Fitting an antibody Fv to the flagellar assembly factor FliW

The surface our antibody covers on FliW, from Carboxydothermus hydrogenoformans, is built from strands, loops and a little helix, and it mixes hydrophobic side chains with polar and charged ones. Every structure and every effect on binding described here is computed, not measured.

The target sequence is: MFILRLFSPAFGEIEADESQIFSFPEGLPGFSHLKKFLLIRHRDNSPFFFLIAIDEPEIYFILIEPSRLLADYHVELSCEQQGLLHLSEETPVLSLNIVRIPPEAKEMIINLKAPVVFNLQEKIARQIILDADYPVRYPIPLSKVKEKADAGTK

The starting Fv is: VH: QVQLQQSGPGLVKPSQTLSLTCAISGDSVSSYSAAWNWIRQSPSRGLEWLGRTYYRSKWYNDYAESVKSRITINPDTSKNQFSLQLNSVTPEDTAVYYCARDIYESGLWYGAFDIWGQGTMVTVSS VL: DIQMTQSPSSLSASVGDRVTITCRTSQSISSYLNWYQQKPGKAPKLLIYAASSLQSGVPSRFSGSGSGTDFTLTISSLQPEDFATYYCQQSYTFGQGTKVEIK

Structure prediction before any mutation:
Amino acid sequence: MFILRLFSPAFGEIEADESQIFSFPEGLPGFSHLKKFLLIRHRDNSPFFFLIAIDEPEIYFILIEPSRLLADYHVELSCEQQGLLHLSEETPVLSLNIVRIPPEAKEMIINLKAPVVFNLQEKIARQIILDADYPVRYPIPLSKVKEKADAGTK
Amino acid sequence: QVQLQQSGPGLVKPSQTLSLTCAISGDSVSSYSAAWNWIRQSPSRGLEWLGRTYYRSKWYNDYAESVKSRITINPDTSKNQFSLQLNSVTPEDTAVYYCARDIYESGLWYGAFDIWGQGTMVTVSS
Amino acid sequence: DIQMTQSPSSLSASVGDRVTITCRTSQSISSYLNWYQQKPGKAPKLLIYAASSLQSGVPSRFSGSGSGTDFTLTISSLQPEDFATYYCQQSYTFGQGTKVEIK
């Protein structure tokens, strides 16, 4: 019902629903002062999302839903981490991973060690550093990403 | 391959302005994937982050609260360097000053300083 | 405010010893914990980033572990060149340092 409007140098004018706004009580690493972010999907059926700082929209992150690419990747949160996110057994949760896509590269680099975890009910989120021994820089071919995305469209 | 070379005077009188410069080779001060920091070290306070400058469609600065009222960090794209200005110095500002890079690559930020300058000993004394 | 405490403040060890240095934060952190080595007269050198990831060019005898508020840097077999002060760091805050002296 409520529509947020903001301007981002990277995305131009953005119109978004208030349900796409998440509170980050501790911000993100390097940006601890940024407490509110807009989460938007790149396009229908895309594994990519953008996380855009509402107060400073020139600052944004590219996220990917890893379940569509990495069957064996599992986000397991400690009891303390679940408490920080106000999670209970039935809370709807979304887990996304920050990626870097270098210009003209054939690969993207996924941070598998530290997913961004969203409480979809309370609209809070945090970047969580997992106890599991996942890499902070995991390369994956863009051809694999395009194959999955193309298979999902129409 | 990326190197940081510091320059500036090592002796500054109380109440004056400390001014240091860090020259960058192998990277650009306007690189969207980096931030450029000043960090100092003294026996009494150890390693202390002072602030940073970085470019993301425009220039940003973040400063430590302890020095926020006195510090300025400026990039110089034509010389590929960045500077530290610390006003109204006292003997408490005596330290070794380092410039350092941290990497920010589309949200792959670890808060780690991977490249450091050689350090500049700055003494604040009459 | 995050406070970071390293233990011990200093230690003496022999070449070949296993050395363990701990870093405790005052609260559970949502930022990465990093480790540095500093030799006299030199700038700090990044060893470990994100708690356990080894920086390129750093010998494999260095390792990091831990999560939450408790983190550890381990040197599996101390070498003469490892005589230095070690610092943990997170969110622009540094620990007070641990001086490793070789007997």

Antibody residues are marked HC for the heavy chain or LC for the light chain, and unmarked residues belong to FliW. Numbering runs sequentially along each chain. Each mutant is made from the template, meaning the best design so far. At the outset, that is an Fv that cannot be placed on FliW with any confidence.

What happens if we change HC arginine 56 to aspartate, reversing a charge in CDR-H2? The mutant probably scores below the template. Neither design settles into a reliable position, so there are no contacts to explain the difference. The arginine stays.

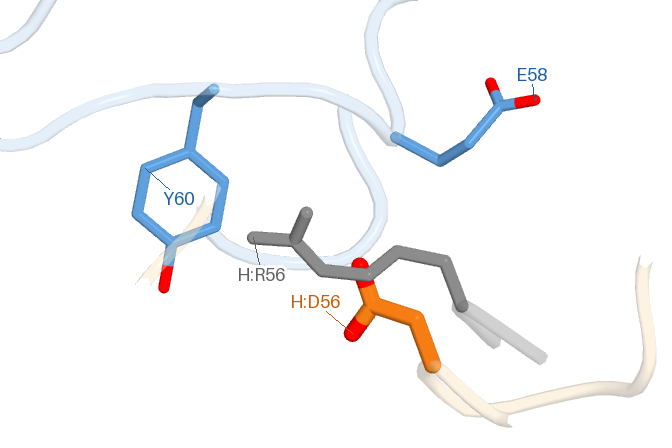
HC arginine 56 to aspartate, with the old side chain in gray, the new one in orange, and FliW Glu58 and Tyr60 in blue. Throughout, dashed lines are the polar contacts of just the one model drawn; the text follows the consensus of the predictions, so the two can differ.

What about HC leucine 108 to asparagine, in CDR-H3? Predicted binding is far stronger, and this becomes the template. The Fv now has a credible position, in which HC Asn108 rests against Asn111 and hydrogen bonds to it. Leucine is similar in size, but its side chain cannot make such a bond, which suggests that this spot suits a polar partner.

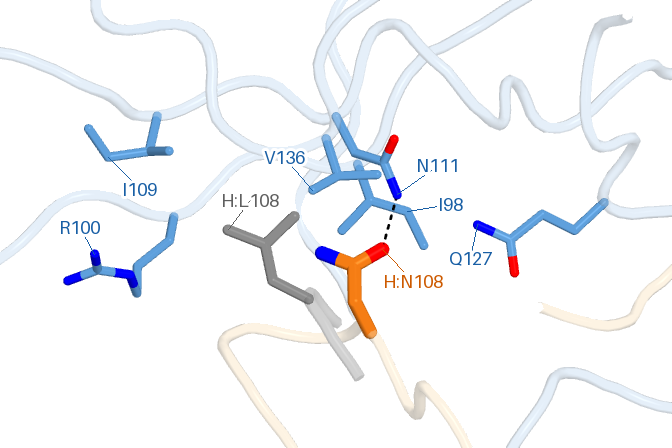
HC leucine 108 to asparagine, shown with FliW Ile98, Arg100 and Asn111.

Next door in the loop, how does HC glycine 107 to glutamate fare? It is predicted to bind worse, so we keep glycine. The glycine only grazes Phe61 and Ile98, whereas the glutamate lies against Phe61. The Fv shifts, and HC Tyr32 gains hydrogen bonds to Glu56 and Glu58 and contact with Ile59. Plausibly, the cost of pressing a charge onto a hydrophobic patch outweighs those gains.

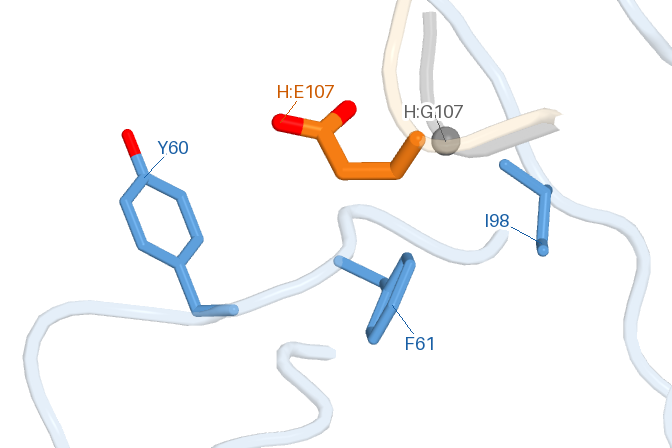
HC glycine 107 to glutamate, shown with FliW Tyr60, Phe61 and Ile98.

What if we pair HC glycine 107 to proline with HC asparagine 108 to aspartate? The mutant scores about level with the template, which stands. Proline sits more fully on Phe61 and Ile98, while aspartate keeps the hydrogen bond to Asn111, meets Ile98 and adds a salt bridge to Arg100. As the Fv moves, HC Tyr110 also bonds to Arg100, but HC Glu105 loses its salt bridge to Arg137. The gains and the loss may cancel.

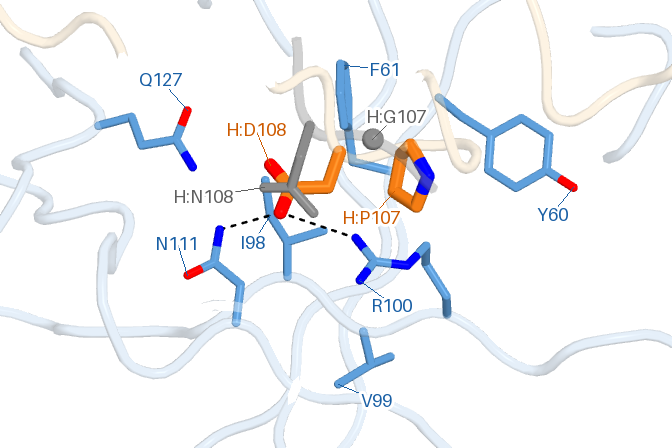
HC glycine 107 to proline and HC asparagine 108 to aspartate, shown with FliW Phe61, Ile98, Arg100 and Asn111.

And HC glycine 107 to methionine, again with HC asparagine 108 to aspartate? Predicted binding is about the same, and neither replacement is kept. The flexible methionine reaches across Phe31, Ile59 and Phe61, and aspartate again engages Arg100 and Asn111. The Fv shifts, bringing HC Lys58 into a salt bridge with Glu56. The hydrophobic patch seems to tolerate nonpolar side chains, though the contacts do not tell us why these additions bring no net benefit.

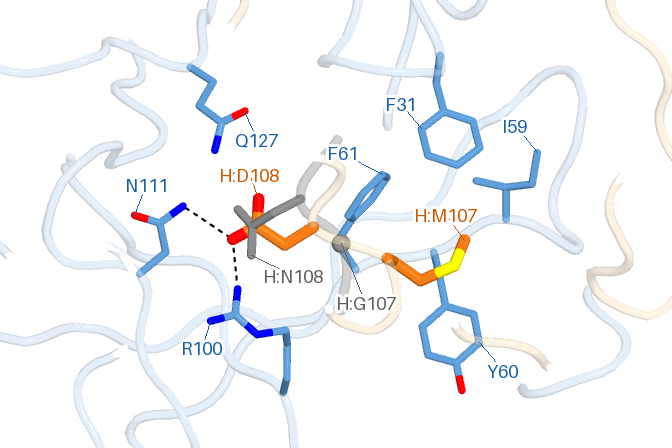
HC glycine 107 to methionine and HC asparagine 108 to aspartate, shown with FliW Phe31, Ile59, Phe61, Arg100 and Asn111.

What do you expect from HC serine 106 to tryptophan, in CDR-H3, together with LC serine 28 to arginine, in CDR-L1? The pair is predicted to strengthen binding, and both enter the template. HC Ser106 only brushes Ile98, Val99 and Arg100, while the broad tryptophan ring leans on Arg100. LC Ser28 has no lasting partner, while the long, positive arginine forms salt bridges with Glu80 and Asp131 and lies against Gln81. Either replacement could help, and this mutant cannot divide the credit.

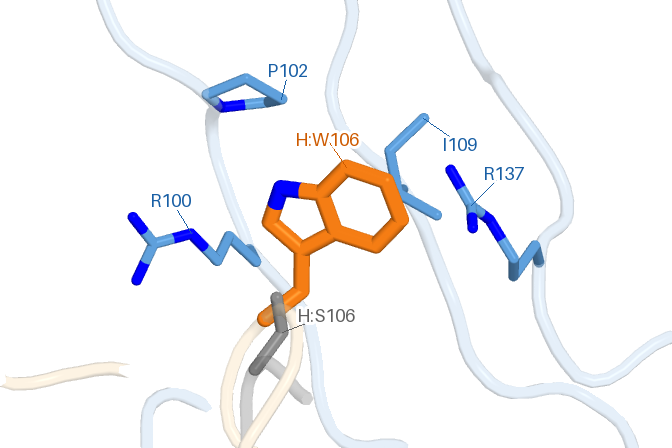
HC serine 106 to tryptophan, shown with FliW Arg100, Pro102, Ile109 and Arg137.

In the framework, what comes of LC tyrosine 49 to leucine? The replacement is computed to be roughly neutral, and tyrosine remains. The ring skims Val136 and Arg137, whereas leucine skims only Arg137, and neighboring LC Ala50 loses its contact with Val136. These peripheral contacts appear to count for little.

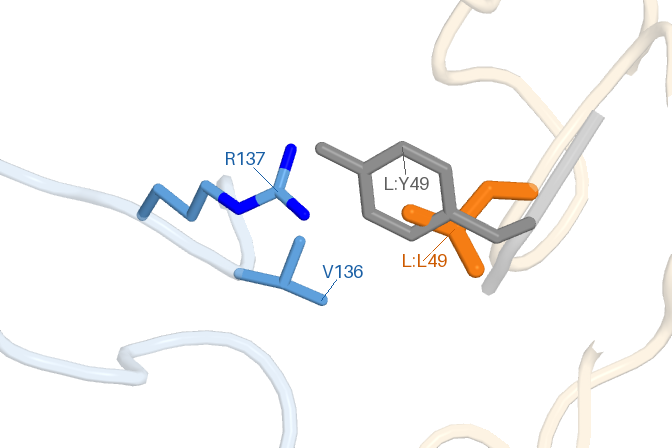
LC tyrosine 49 to leucine, shown with FliW Val136 and Arg137.

Back in CDR-H3, how about HC tryptophan 106 to leucine? This mutant is predicted to bind about as well, leaving the template unchanged. Leucine rests on Arg100 as tryptophan does. Elsewhere, LC Tyr32 gains contact with Ala114 and LC Ser52 bonds to Asp133, while HC Asn108 loses its packing against Asn111. Apparently the large ring is not required.

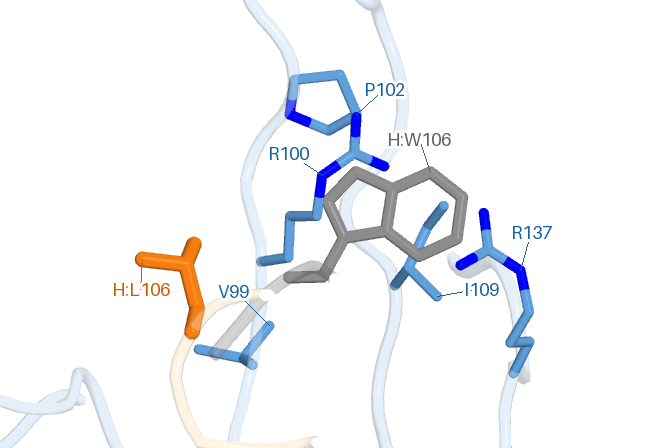
HC tryptophan 106 to leucine, shown with FliW Val99, Arg100 and Pro102.

What if HC tryptophan 106 to leucine comes with HC asparagine 108 to aspartate? Predicted binding hardly changes, so the template holds. Leucine now lies on Phe31 and Phe61 instead of Arg100, and aspartate trades the Asn111 contact for salt bridges to Arg100 and Arg137. Meanwhile, HC Glu105 loses its own bridge to Arg137. This looks more like an exchange of partners than a net gain.

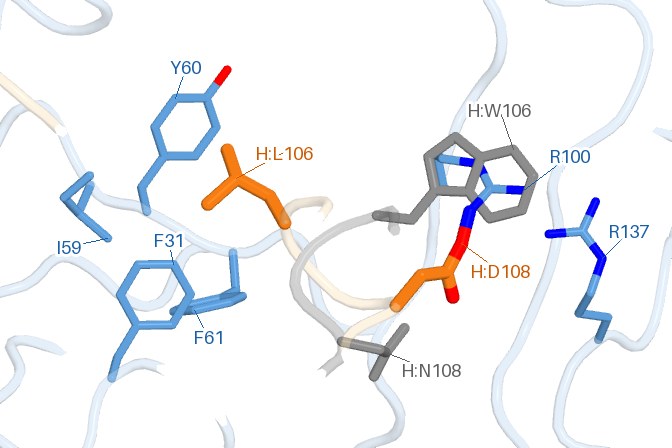
HC tryptophan 106 to leucine and HC asparagine 108 to aspartate, with the old binder laid onto the new pose beside FliW Phe31, Phe61, Arg100 and Arg137.

How would you judge HC glutamate 105 to tyrosine and HC tryptophan 109 to asparagine, both in CDR-H3, plus LC serine 52 to histidine in CDR-L2? The mutant scores far below the template and is dropped. In the template, HC Glu105 pairs with Arg137, HC Trp109 covers Pro29 and Gly30, and LC Ser52 just reaches Asp133. The mutant can no longer be placed reliably at all. Losing the charge pair or the ring is a plausible cause, but we cannot single out any one replacement.

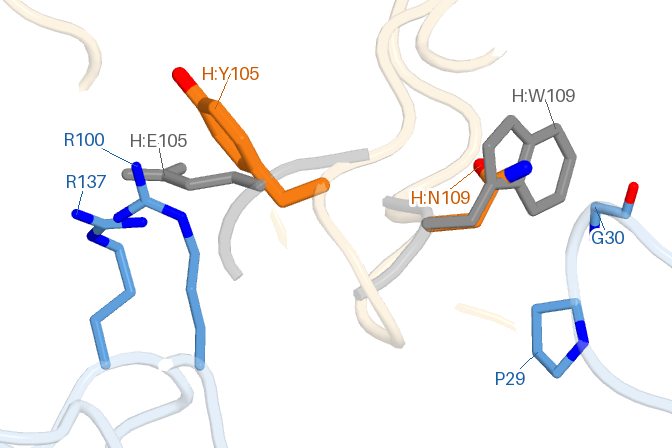
HC glutamate 105 to tyrosine and HC tryptophan 109 to asparagine, shown with FliW Pro29, Gly30, Arg100 and Arg137.

What about combining HC tryptophan 106 to leucine, HC asparagine 108 to aspartate and HC tryptophan 109 to tyrosine? The combination is computed to be favorable and becomes the template. Leucine touches Arg100 more lightly than tryptophan does, aspartate leaves Asn111 for a salt bridge to Arg100, and tyrosine takes over the packing on Pro29 and Gly30. Proline and glycine offer a surface that generally suits a flat ring. Since the first two replacements are neutral as a pair, tyrosine seems to make the difference in this setting, although its unchanged partners do not show why.

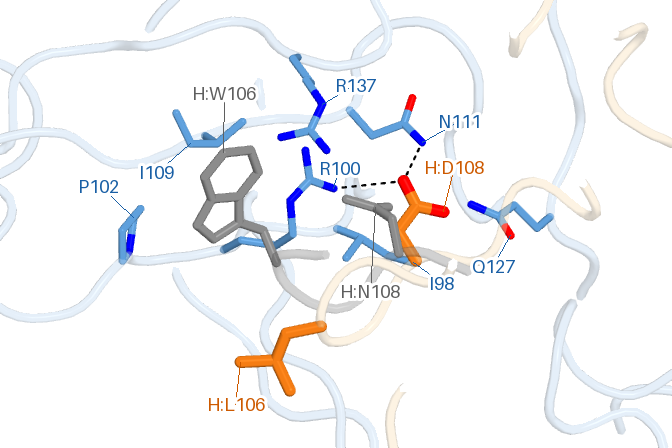
HC tryptophan 106 to leucine and HC asparagine 108 to aspartate, shown with FliW Ile98, Arg100, Asn111 and Arg137.

What follows from HC serine 33 to aspartate in CDR-H1, with LC arginine 28 to serine and LC serine 30 to arginine in CDR-L1? Predicted binding is weaker, and none is carried forward. HC position 33 finds no stable partner either way. LC Arg28, which in this template bonds to Ser78, lies against Gln81 and pairs with Asp131, gives way to a serine that bonds to Glu80. LC position 30 exchanges a faint touch on Ile129 for packing on Leu84 and a salt bridge to Glu26, but its new charge sits near the positive Arg126. HC Asp108 also loses its bridge to Arg100. The lost bridges and the repulsion may all contribute.

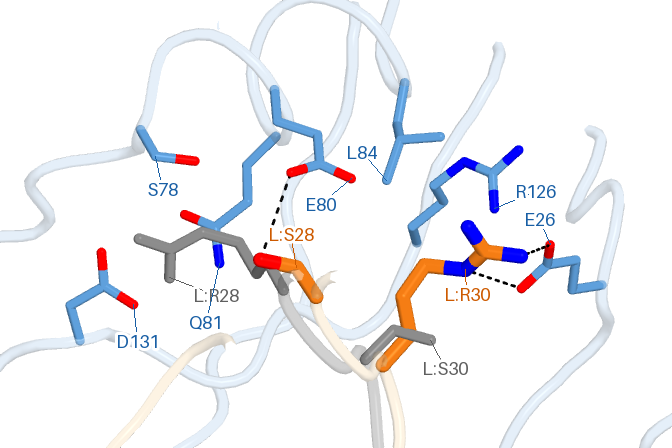
LC arginine 28 to serine and LC serine 30 to arginine, shown with FliW Glu26, Glu80, Arg126 and Asp131.

How does HC lysine 58 to asparagine, in CDR-H2, fare alongside HC aspartate 108 to asparagine? The mutant scores about even with the template, which we retain. HC position 58 loses only a glancing contact with Glu56. HC position 108 swaps its salt bridge to Arg100 for a hydrogen bond and packing with Asn111, suggesting that the two arrangements serve about equally.

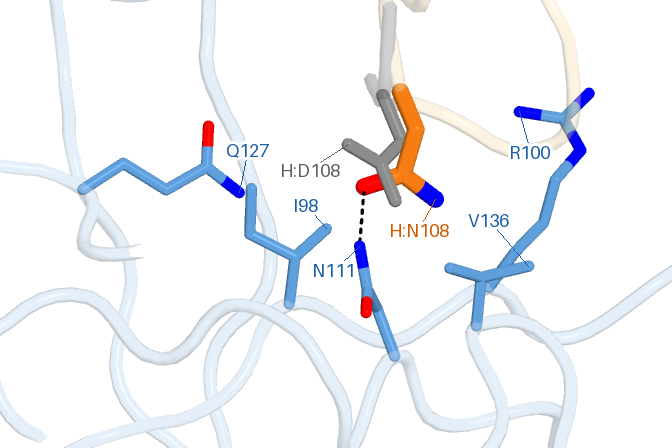
HC aspartate 108 to asparagine, shown with FliW Ile98, Arg100 and Asn111.

And what does LC arginine 28 to glutamine do on its own? It is predicted to weaken binding, so arginine stays. Glutamine is shorter and uncharged, and it gives up the bonds to Ser78 and Asp131, merely brushing Glu26, Glu80 and Gln81. The Fv shifts too: CDR-H2 finds some new contacts, but HC Arg56 leaves Phe31, HC Ser57 loses its bond to Glu58, and HC Tyr60 no longer lies on His33. We can infer that the arginine helps anchor the Fv at this acidic patch.

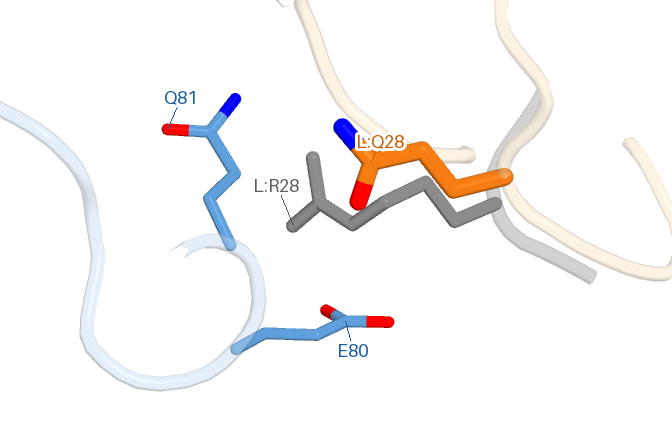
LC arginine 28 to glutamine, with the old binder laid onto the new pose beside FliW Glu80 and Gln81.

The best design overall therefore carries HC serine 106 to leucine, HC leucine 108 to aspartate, HC tryptophan 109 to tyrosine and LC serine 28 to arginine. It is predicted to bind far better than the start, with moderate confidence in the modelled interface.

Its sequence is: VH: QVQLQQSGPGLVKPSQTLSLTCAISGDSVSSYSAAWNWIRQSPSRGLEWLGRTYYRSKWYNDYAESVKSRITINPDTSKNQFSLQLNSVTPEDTAVYYCARDIYELGDYYGAFDIWGQGTMVTVSS VL: DIQMTQSPSSLSASVGDRVTITCRTSQRISSYLNWYQQKPGKAPKLLIYAASSLQSGVPSRFSGSGSGTDFTLTISSLQPEDFATYYCQQSYTFGQGTKVEIK

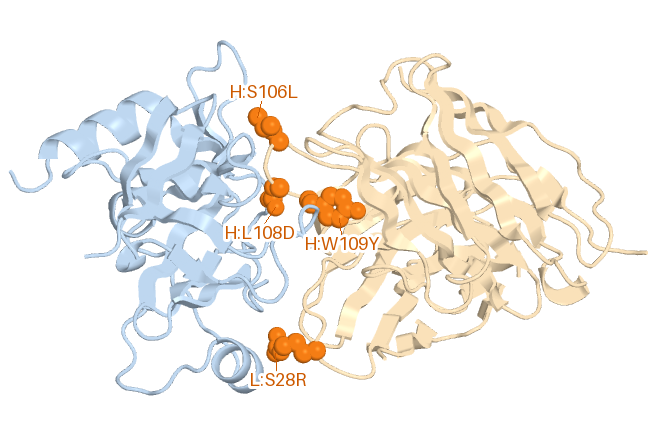
The whole final complex, with FliW in pale blue, the Fv in pale orange and the side chains that differ from the start as orange spheres.

So what does FliW want from a binder? In CDR-H3, the predictions favor a short polar side chain at HC 108, either asparagine for Asn111 or aspartate for Arg100. They favor a ring at HC 109 over Pro29 and Gly30, with tyrosine preferred alongside HC Leu106 and HC Asp108. Keeping HC Glu105 opposite Arg137 looks prudent, though it is never tested alone, while HC 106 accepts leucine or tryptophan. At LC 28, they favor a long, positive side chain that reaches Asp131.

Around these positions, the modelled interface rests on HC Arg56 and HC Tyr104 against Phe31, on hydrogen bonds from HC Ser57 and HC Tyr60 to the region of Glu56, on HC Tyr110 against Val136, and on LC Tyr32 at Asn111 and Ile129. The predictions argue against glutamate at HC 107 beside Phe61, leucine at HC 108, removing the charge at LC 28, and giving up the HC 105 acid and the HC 109 ring together.